Student: One lysine stands out on this target, a four helix bundle protein from Bacteroidota: it lies beside a hydrophobic patch and pairs with two glutamates of the starting nanobody.

The target sequence is MKGSENIIVKLTFDFALEIINYCETLEANKRFVIANQLLKSGTSIGTNVREAQNAESKKDFIHKFKIAAKEIEETIYWLDLCHFSKSYPDCSHLKTQIQPITKIIKI

The nanobody starts as EVQLLESGGGLVQPGGSLRLSCAASGRTSSIAVSGWFRQAPGKGREFVATIFIEYGLPYYGDSVKGRFTISRDNSKNTAYLQMNSLRAEDTAVYYCAAVTEDDLGELLYGLYPYWGQGTQVTVSS

Predicted structure:
């Protein structure tokens, strides 16, 4: 990210990187179905935020962030499933990392 | 409604340390995010660090990661920037900035509504 960076873009990009790393751990433990779902929802937060940076109108901008908000809810659900599934790798850092993202986007 | 005042700047030798403070007054209980930016002569304003107060989560610019630490003392409504291993390129006016709970939407646009007046940090041998 460059000089005068938008923090929400940075937060969601960094979150996506950590999601990728965690999903690779899930795949190493043969949790392919959950890994695929979590990867899709977790990285879609950032893709929609990035699309919003090129929005043609305020309505388009808000719409992209509303989509990101729905992806956040899905991601939290998958992370909760991973968290309460005692044989799954620890994801507490992701559950913490998503909190400021959630607070900003769901305004 | 929120006023910010930086302190702790000064002259320091390369490799040295300084701690900057950002005292907040006014509606301080509503502050959700504190941050630090800097501006060297002839350059644009650069992101240094931010902390999400509720979660205690810091983020750092690449040029300062590993050398600077942001923290907050909520009882004093003061944010701190501990600067270690200072280099000549760290010379700048350092500004603290804040976002309130009511203004969190401004972060979607990368905006901080509240700014201090700045404190000078000079790293020179």
């Amino acid at each position: 990210m460059k000089g005068s960076e938008n923090i929400i873009v940075k937060l969601t990009f960094d979150f996506a990187l950590e999601i990728i790393n965690y999903c690779e751990t899930l795949e190493a433990n043969k949790r392919f179905v959950i890994a695929n779902q979590l990867l899709k929802s977790g990285t879609s937060i950032g893709t929609n935020v990035r699309e919003a940076q090129n929005a043609e109108s305020k309505k388009d901008f808000i719409h992209k962030f509303k989509i990101a908000a729905k992806e956040i809810e899905e991601t939290i659900y998958w992370l909760d499933l991973c968290h309460f599934s005692k044989s799954y790798p620890d994801c507490s850092h992701l559950k913490t990392q998503i909190q400021p993202i959630t607070k900003i986007i769901k305004i | 409604e929120v006023q910010l005042l930086e302190s702790g700047g000064g002259l320091v030798q390369p490799g040295g340390s300084l701690r900057l403070s950002c005292a907040a007054s006014g509606r301080t209980s509503s502050i959700a995010v504190s941050g630090w930016f800097r501006q060297a002569p002839g350059k644009g304003r650069e992101f240094v660090a931010t902390i999400f107060i509720e979660y205690g989560l810091p983020y750092y610019g690449d040029s300062v990661k590993g050398r600077f630490t942001i923290s907050r003392d909520n009882s004093k409504n003061t944010a701190y920037l501990q600067m270690n291993s200072l280099r000549a390129e760290d010379t700048a006016v350092y500004y603290c900035a804040a976002v309130t709970e009511d203004d969190l939407g401004e972060l979607l646009y990368g905006l901080y509504p509240y700014w201090g007046q700045g404190t000078q940090v000079t790293v020179s041998s």

How is each swap assessed?

Tutor: Both the complex structures and the binding effects drawn from them are computed, not measured. Numbering runs sequentially along each chain, without an antibody scheme. Each design is compared with the baseline, the best one so far.

Student: First comes Y55W in CDR2. The binder's Tyr55 lies against the target's Gln99, Pro100 and that lysine, Lys103. What does a larger ring do?

Tutor: Predicted binding is improved, and Y55W enters the baseline. Trp55 meets the same residues, so its broader ring probably covers the proline and the neighbouring side-chain carbons more fully.

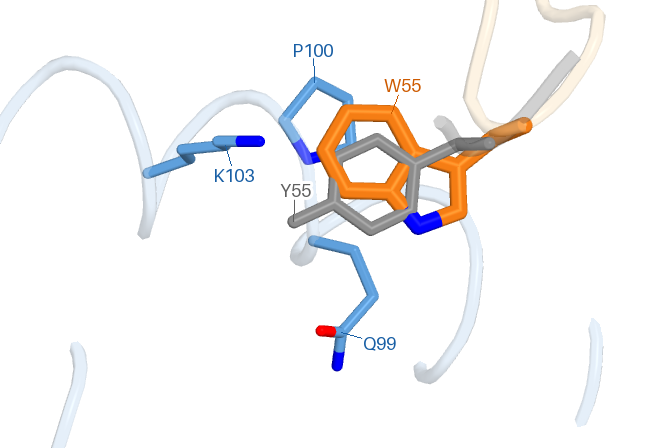
Y55W beside target Gln99, Pro100 and Lys103, with the old side chain gray, the new one orange and target residues blue. Throughout, dashed lines are the polar contacts of just the one model drawn; the text counts only contacts that most of the models share.

Student: Y109W makes the same change in CDR3, where Tyr109 rests on the target's Phe61. What happens there?

Tutor: Predicted binding is essentially unchanged, so Tyr109 stays. Trp109 keeps the Phe61 contact and also reaches the target's Lys58, but leaning on a flexible lysine may add little.

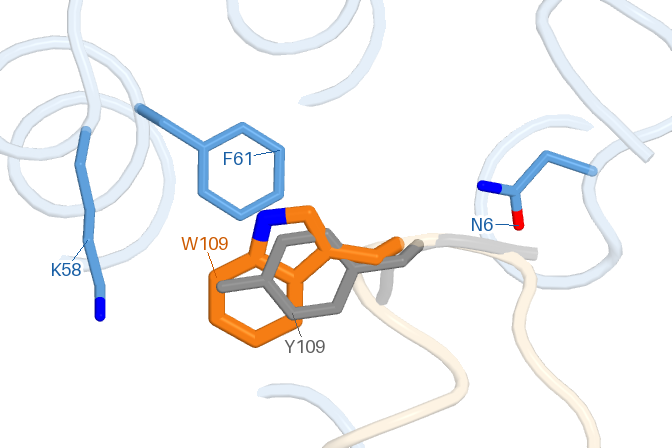
Y109W with target Asn6, Lys58 and Phe61.

Student: What about Y59F with L108W? Tyr59 in CDR2 touches the target's Leu11. Leu108 in CDR3 nestles among target Phe61, Phe65, Ile104 and Ile105, and its backbone hydrogen-bonds to Asn6.

Tutor: The pair gives a large predicted loss and is set aside. Phe59 adds contacts with target Ile7 and Lys10, and Trp55 picks up Thr96. Trp108 extends to target Ile8, Val49 and Ala52, but the bond to Asn6 disappears. Fitting the big ring this way may displace the loop's backbone, though this design cannot separate the two swaps.

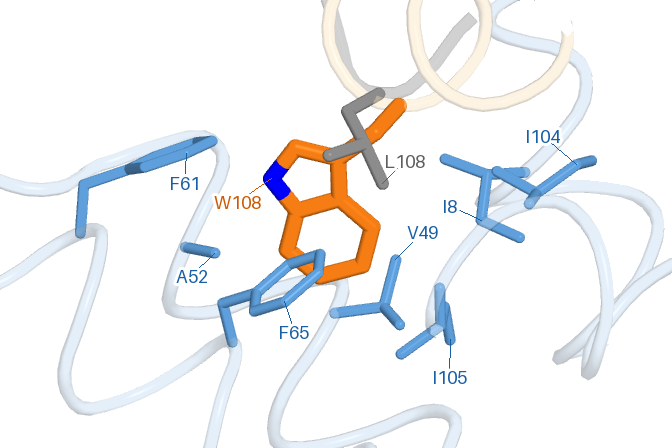
L108W among target Ile8, Val49, Ala52, Phe61 and Phe65.

Student: And L108V alone, shortening the leucine in that same hydrophobic pocket?

Tutor: The predicted effect is about neutral, and the baseline keeps Leu108. Valine lets go of the target's Ile105 but retains Phe61, Phe65, Ile104 and the backbone bond to Asn6, which seems to be enough.

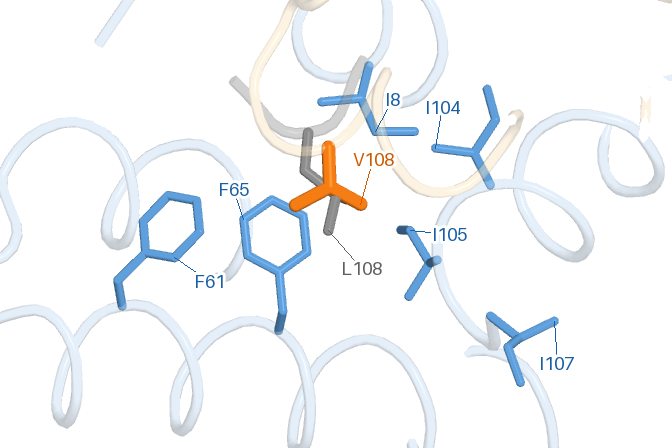
L108V with target Phe61, Phe65, Ile104 and Ile105.

Student: The binder's Leu104, in CDR3, lies along the target's Lys103. How does L104D fare, putting a negative charge there?

Tutor: The modelled interaction gets weaker, so leucine remains. Asp104 only grazes target Lys103 and Ile107. The binder's Tyr59 gains a contact with Lys10, but its Glu54 loses the salt bridge to Lys103. That lysine already has acidic partners in the baseline, so nonpolar cover for its stalk may be worth more than another charge.

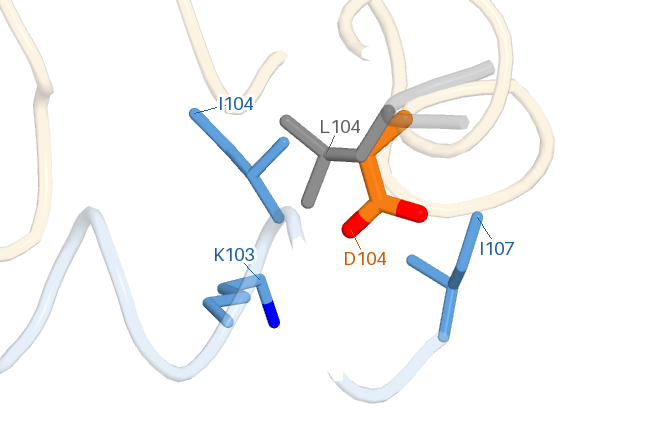
L104D near target Lys103, Ile104 and Ile107.

Student: Next are L57F, L104R and Y109Q together. Leu57 in CDR2 touches target Thr96 and Pro100, Leu104 touches Lys103, and Tyr109 touches Phe61.

Tutor: Predicted binding is sharply reduced, and none is kept. Phe57 and Gln109 retain the old partners, while Arg104 hydrogen-bonds to the backbone of target Lys103 and meets Ile107. Elsewhere, the binder's Glu101 loses its salt bridge to Lys103, its Phe52 leaves Pro100, and its Tyr60 loses a backbone bond to Lys10. A positive charge beside the lysine is a plausible cause, but any of the swaps could contribute.

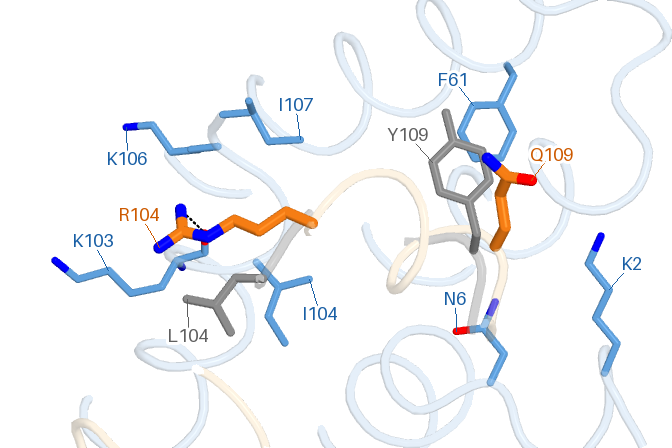
Y109Q and L104R with target Phe61, Lys103 and Ile107.

Student: Now Y59F, G105E and L108W. Tyr59 sits on target Leu11 and Leu108 in the pocket by Phe61 and Phe65, while Gly105 in CDR3 has no lasting contact.

Tutor: The predicted effect is positive, and all three join the baseline. Phe59 touches target Ile7, Lys10 and Leu11, and Glu105 rests against Ile107. Trp108 keeps the pocket contacts and the Asn6 bond, reaches target Ile107, and hydrogen-bonds to the backbone of Ile104. The binder does give up contacts from Leu57 to Thr96 and Leu107 to Ile7, plus its Tyr60 bond to Lys10.

Only G105E separates this from the earlier Y59F and L108W design, so it makes the difference in this setting. Replacing a flexible glycine may steady the loop in a shape that seats the tryptophan well.

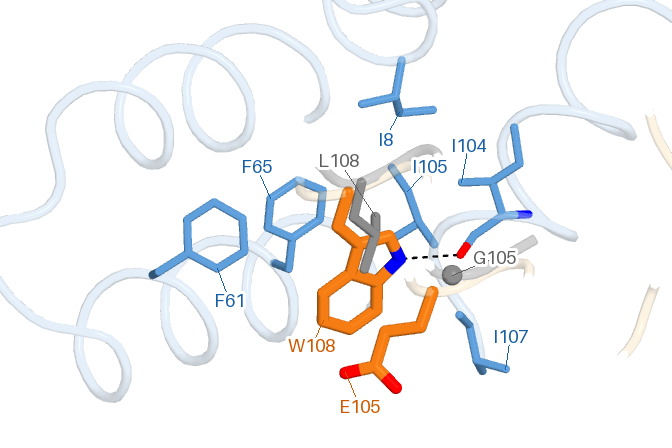
L108W and G105E with target Phe61, Phe65, Ile104 and Ile107.

Student: Trp108 now fills the pocket and bonds to the backbone of target Ile104. What follows from W108Y, another aromatic hydrogen-bond donor?

Tutor: It is expected to hurt badly, so Trp108 stays. Tyr108 preserves the Asn6 bond and most of the packing, but loses target Ile107 and bonds to the backbone of Ile105 instead of Ile104. The indole's shape and the placement of its NH apparently suit this pocket better.

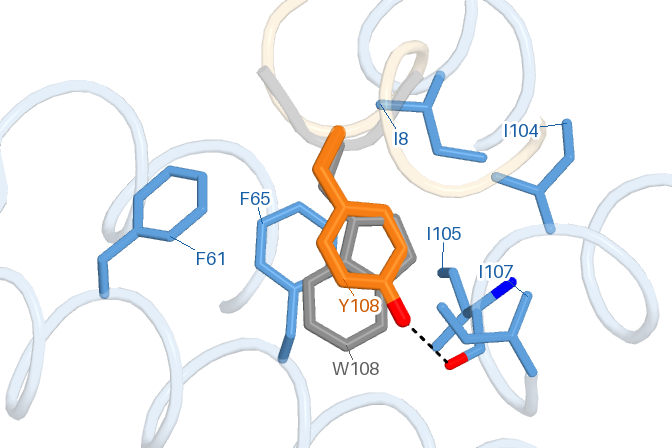
W108Y with target Phe61, Phe65, Ile104, Ile105 and Ile107.

Student: How about F52Y with Y112W? Phe52 in CDR2 contacts target Leu11, Pro100 and Ile104, and Tyr112 in CDR3 just brushes Ile7.

Tutor: The modelled interaction gets stronger, and both are carried forward. Tyr52 keeps the same partners, while Trp112 settles against Ile7. The binder's framework Phe47 gains a backbone bond to target Glu5 and a contact with Lys10. Its Leu57 regains Thr96, though its Trp55 loses a hydrogen bond to Gln99. Better coverage near the target's N-terminus may explain the gain, but neither swap can be credited alone.

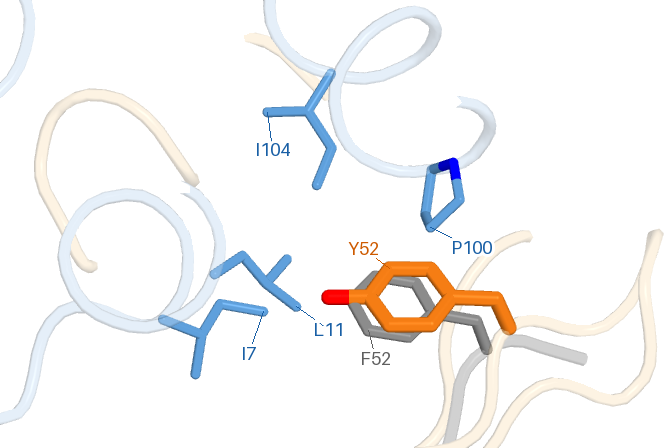
F52Y with target Ile7, Leu11, Pro100 and Ile104.

Student: Then Y52H with W108Y. Tyr52 spans target Leu11, Pro100 and Ile104, and Trp108 occupies the pocket by Phe61 and Phe65.

Tutor: The predicted effect is strongly negative, and the baseline stands. No reliable binding arrangement emerges, so there are no new contacts to interpret. W108Y is already costly alone in the previous baseline, which leaves the histidine's share unknown.

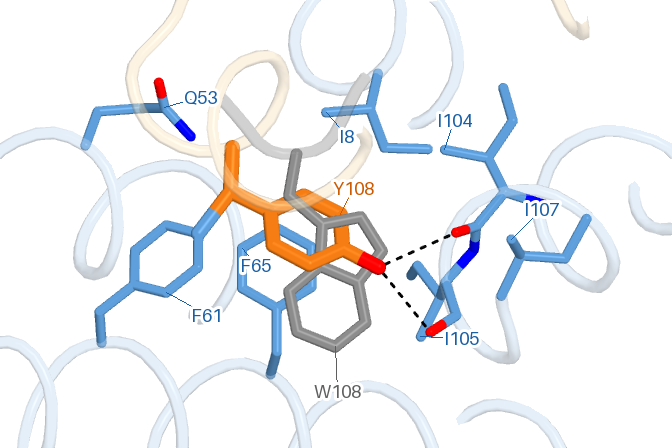
W108Y with target Gln53, Phe61, Phe65 and Ile104.

Student: What of L104D, Y109M and G110Q, all in CDR3? Leu104 meets target Lys103, Tyr109 meets Phe61, and Gly110 only skims Asn6.

Tutor: They bring a heavy predicted loss and are dropped. The nanobody's placement becomes uncertain. The earlier L104D result makes aspartate a suspect, but losing a ring at 109 or adding a side chain at 110 could matter too.

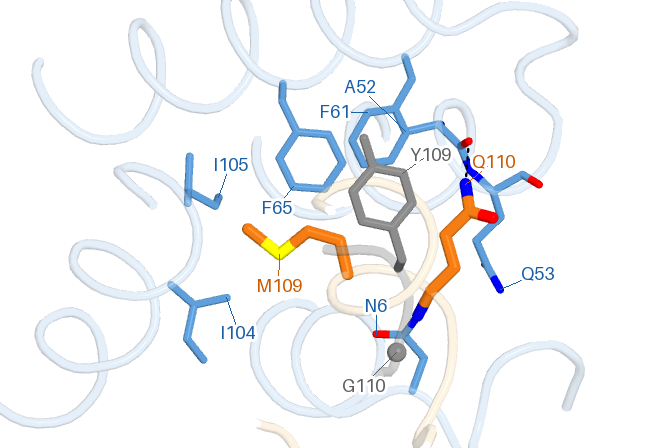
Y109M and G110Q with target Asn6, Gln53 and Phe61.

Student: And G110T by itself, at that glycine next to the target's Asn6?

Tutor: Predicted binding is greatly reduced, so glycine stays. The model offers no dependable complex, and the faint original contact doesn't explain the loss. Perhaps the loop needs backbone angles that favor glycine, or has no room for a side chain.

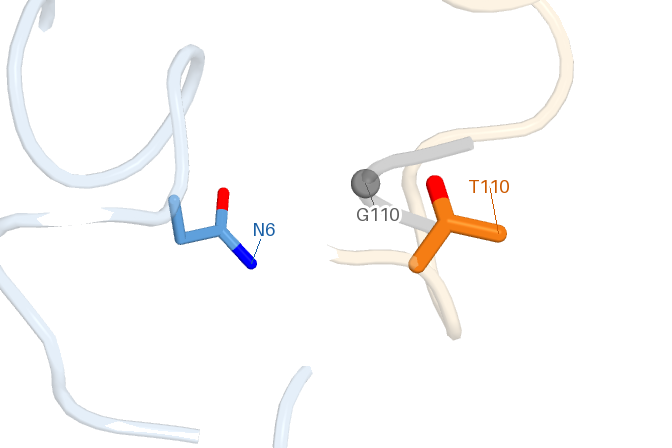
G110T beside target Asn6.

Student: Another design combines Y52R, E101W and L107A. Tyr52 touches target Leu11, Pro100 and Ile104. In CDR3, Glu101 forms a salt bridge with target Lys103, and Leu107 lies on Ile7 and Ile104.

Tutor: The modelled interaction gets much weaker, and the baseline is retained. With no trustworthy pose, the reason is a guess: the design puts a charge on a hydrophobic patch, removes a salt bridge and trims a packing side chain all at once.

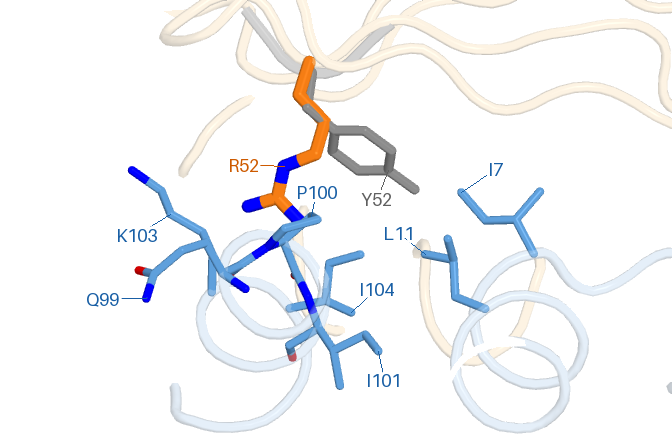
Y52R, laid onto the baseline's pose, with target Leu11, Pro100 and Ile104.

Student: L104W replaces the leucine on target Lys103 with something bigger but still hydrophobic. What is the result?

Tutor: A large predicted loss, so Leu104 remains. Trp104 touches target Pro100 and Ile104 as well as Lys103, and Trp108 now reaches Val49 and Ala52. But the binder's Tyr52 loses Ile104, its Thr50 loses Ile7, and its Phe47 loses the bond to Glu5. The extra bulk seems to compete with Tyr52 and shift the interface.

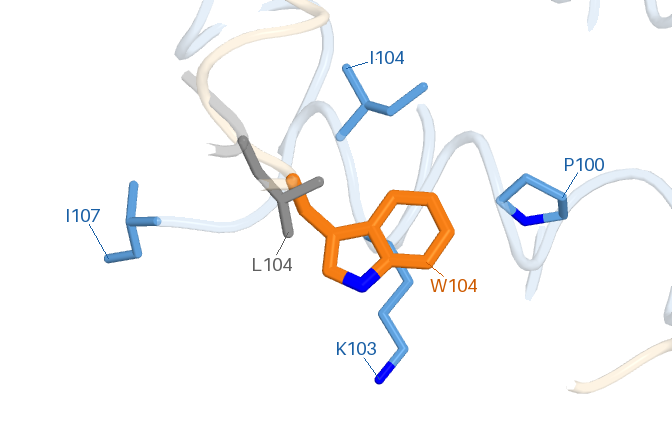
L104W with target Pro100, Lys103, Ile104 and Ile107.

Student: What does L107D do, where the binder's leucine contacts target Ile7 and Ile104?

Tutor: It is expected to hurt severely and is not adopted. The complex can no longer be modelled with confidence. A carboxylate between two isoleucines would probably have to shed water without finding a polar partner.

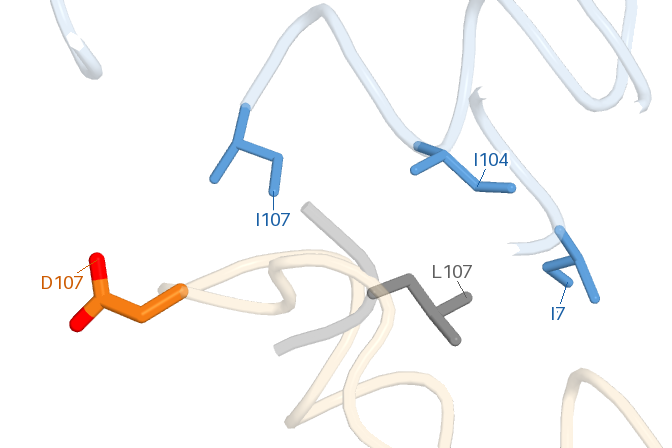
L107D, laid onto the baseline's pose, with target Ile7, Ile104 and Ile107.

Student: Consider F59G, L107N and G110D. Phe59 now lies across target Lys10, Leu11 and Asp14, Leu107 touches Ile7 and Ile104, and Gly110 is close to Asn6.

Tutor: Predicted binding is steeply reduced, leaving the baseline as it is. No convincing pose remains. Removing a ring, making a nonpolar contact polar and replacing the loop's glycine could each do damage.

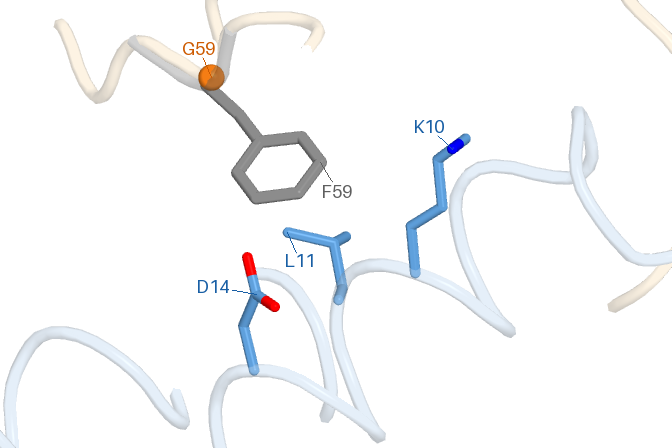
F59G, laid onto the baseline's pose, with target Lys10, Leu11 and Asp14.

Student: And L104S, trading the leucine against target Lys103 for a small, uncharged side chain?

Tutor: The predicted effect is strongly negative, and leucine is kept. The pose is too uncertain to read. Since aspartate and tryptophan also fare worse, this position likely needs both leucine's nonpolar surface and its moderate size.

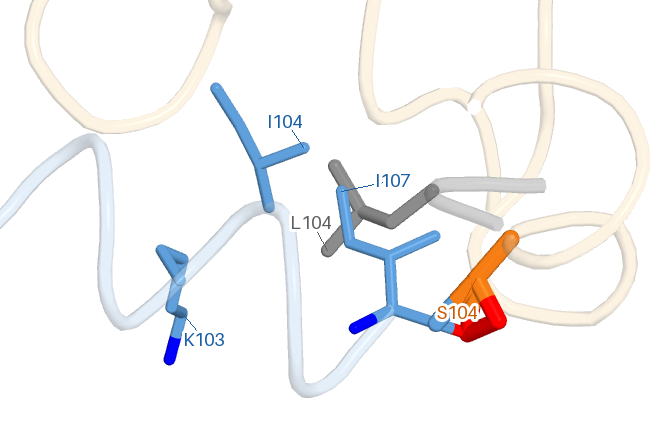
L104S near target Lys103, Ile104 and Ile107.

Student: What about F59Y, T100L and W108I? Phe59 covers target Lys10, Leu11 and Asp14, and Trp108 fills the pocket. Thr100 in CDR3 makes no consistent contact.

Tutor: The modelled interaction gets far weaker, so none is retained. Tyr59 holds only target Leu11, and Leu100 finds no regular partner. Ile108 keeps the Asn6 bond but loses target Ile105, Ile107 and the bond to Ile104's backbone. The binder's Asp62 gains a salt bridge to Lys10, while its Phe47 loses the Glu5 bond. Thinner packing at 59 and 108 probably outweighs the new charge pair.

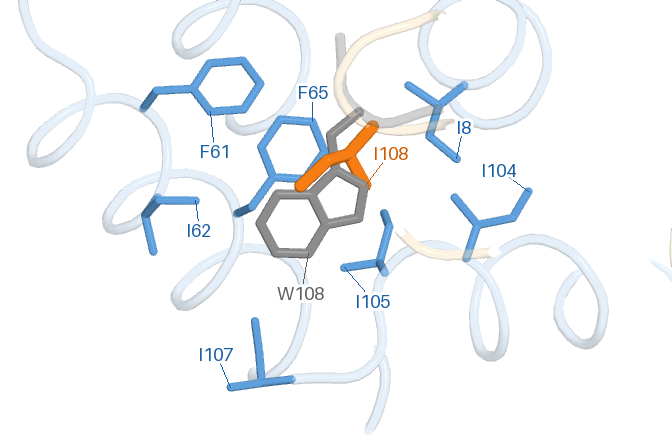
W108I with target Phe61, Phe65, Ile104, Ile105 and Ile107.

Student: How do F59R, G110H and W112L fare? Phe59 contacts target Lys10, Leu11 and Asp14, Gly110 grazes Asn6, and Trp112 rests on Ile7.

Tutor: They produce a large predicted loss and are discarded. The model cannot place the nanobody reliably. Replacing Gly110 might suffice, judging by G110T, though two aromatic contacts are altered as well.

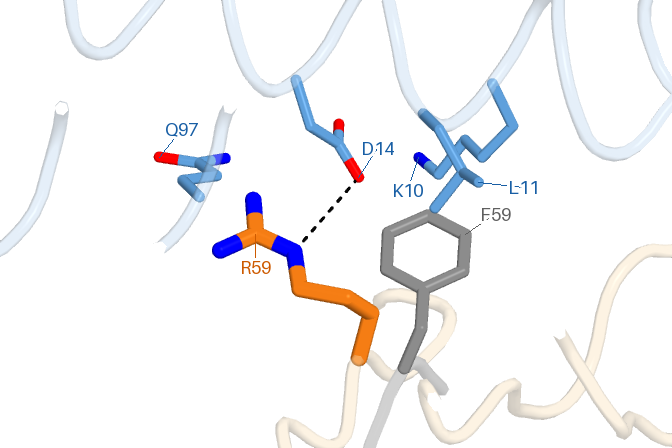
F59R with target Lys10, Leu11, Asp14 and Gln97.

Student: Which design is best overall?

Tutor: The one carrying F52Y, Y55W, Y59F, G105E, L108W and Y112W. Its predicted binding is greatly improved over the start, and its interface is modelled with confidence.

Its sequence is EVQLLESGGGLVQPGGSLRLSCAASGRTSSIAVSGWFRQAPGKGREFVATIYIEWGLPFYGDSVKGRFTISRDNSKNTAYLQMNSLRAEDTAVYYCAAVTEDDLEELWYGLWPYWGQGTQVTVSS

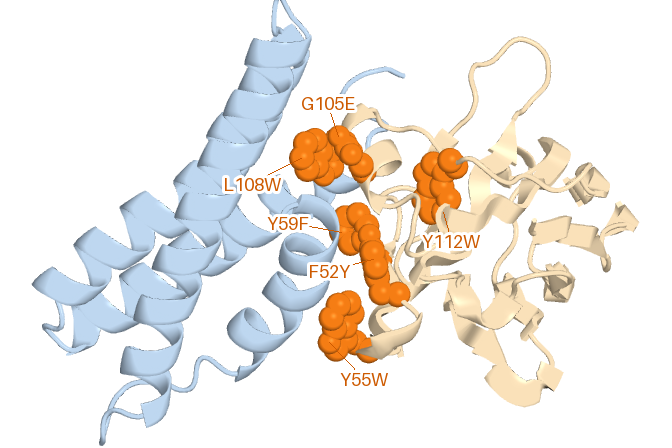
The whole final complex, with the target pale blue, the binder pale orange and side chains that differ from the start as orange spheres.

Student: So what does this target want from a binder?

Tutor: The predictions favor closely fitted hydrophobic coverage of its helices. In CDR3, that means Trp108 in the pocket formed by target Phe61, Phe65, Ile104 and Ile105, with its backbone bond to Asn6 intact and the binder's Glu105 accompanying it. They favor tryptophan at binder position 55, over target Pro100. The best model also has aromatic rings at 52, 59, 109 and 112, though their individual contributions are less certain.

Around the target's Lys103, the favored arrangement has salt bridges from the binder's Glu54 and Glu101 and a medium-sized nonpolar contact from its Leu104. The predictions argue against polar or bulky residues at binder position 104, an acid in place of Leu107, tyrosine in place of Trp108, and replacing Gly110. Extra contacts are not expected to help when they unseat the packing and hydrogen bonds that carry the interface.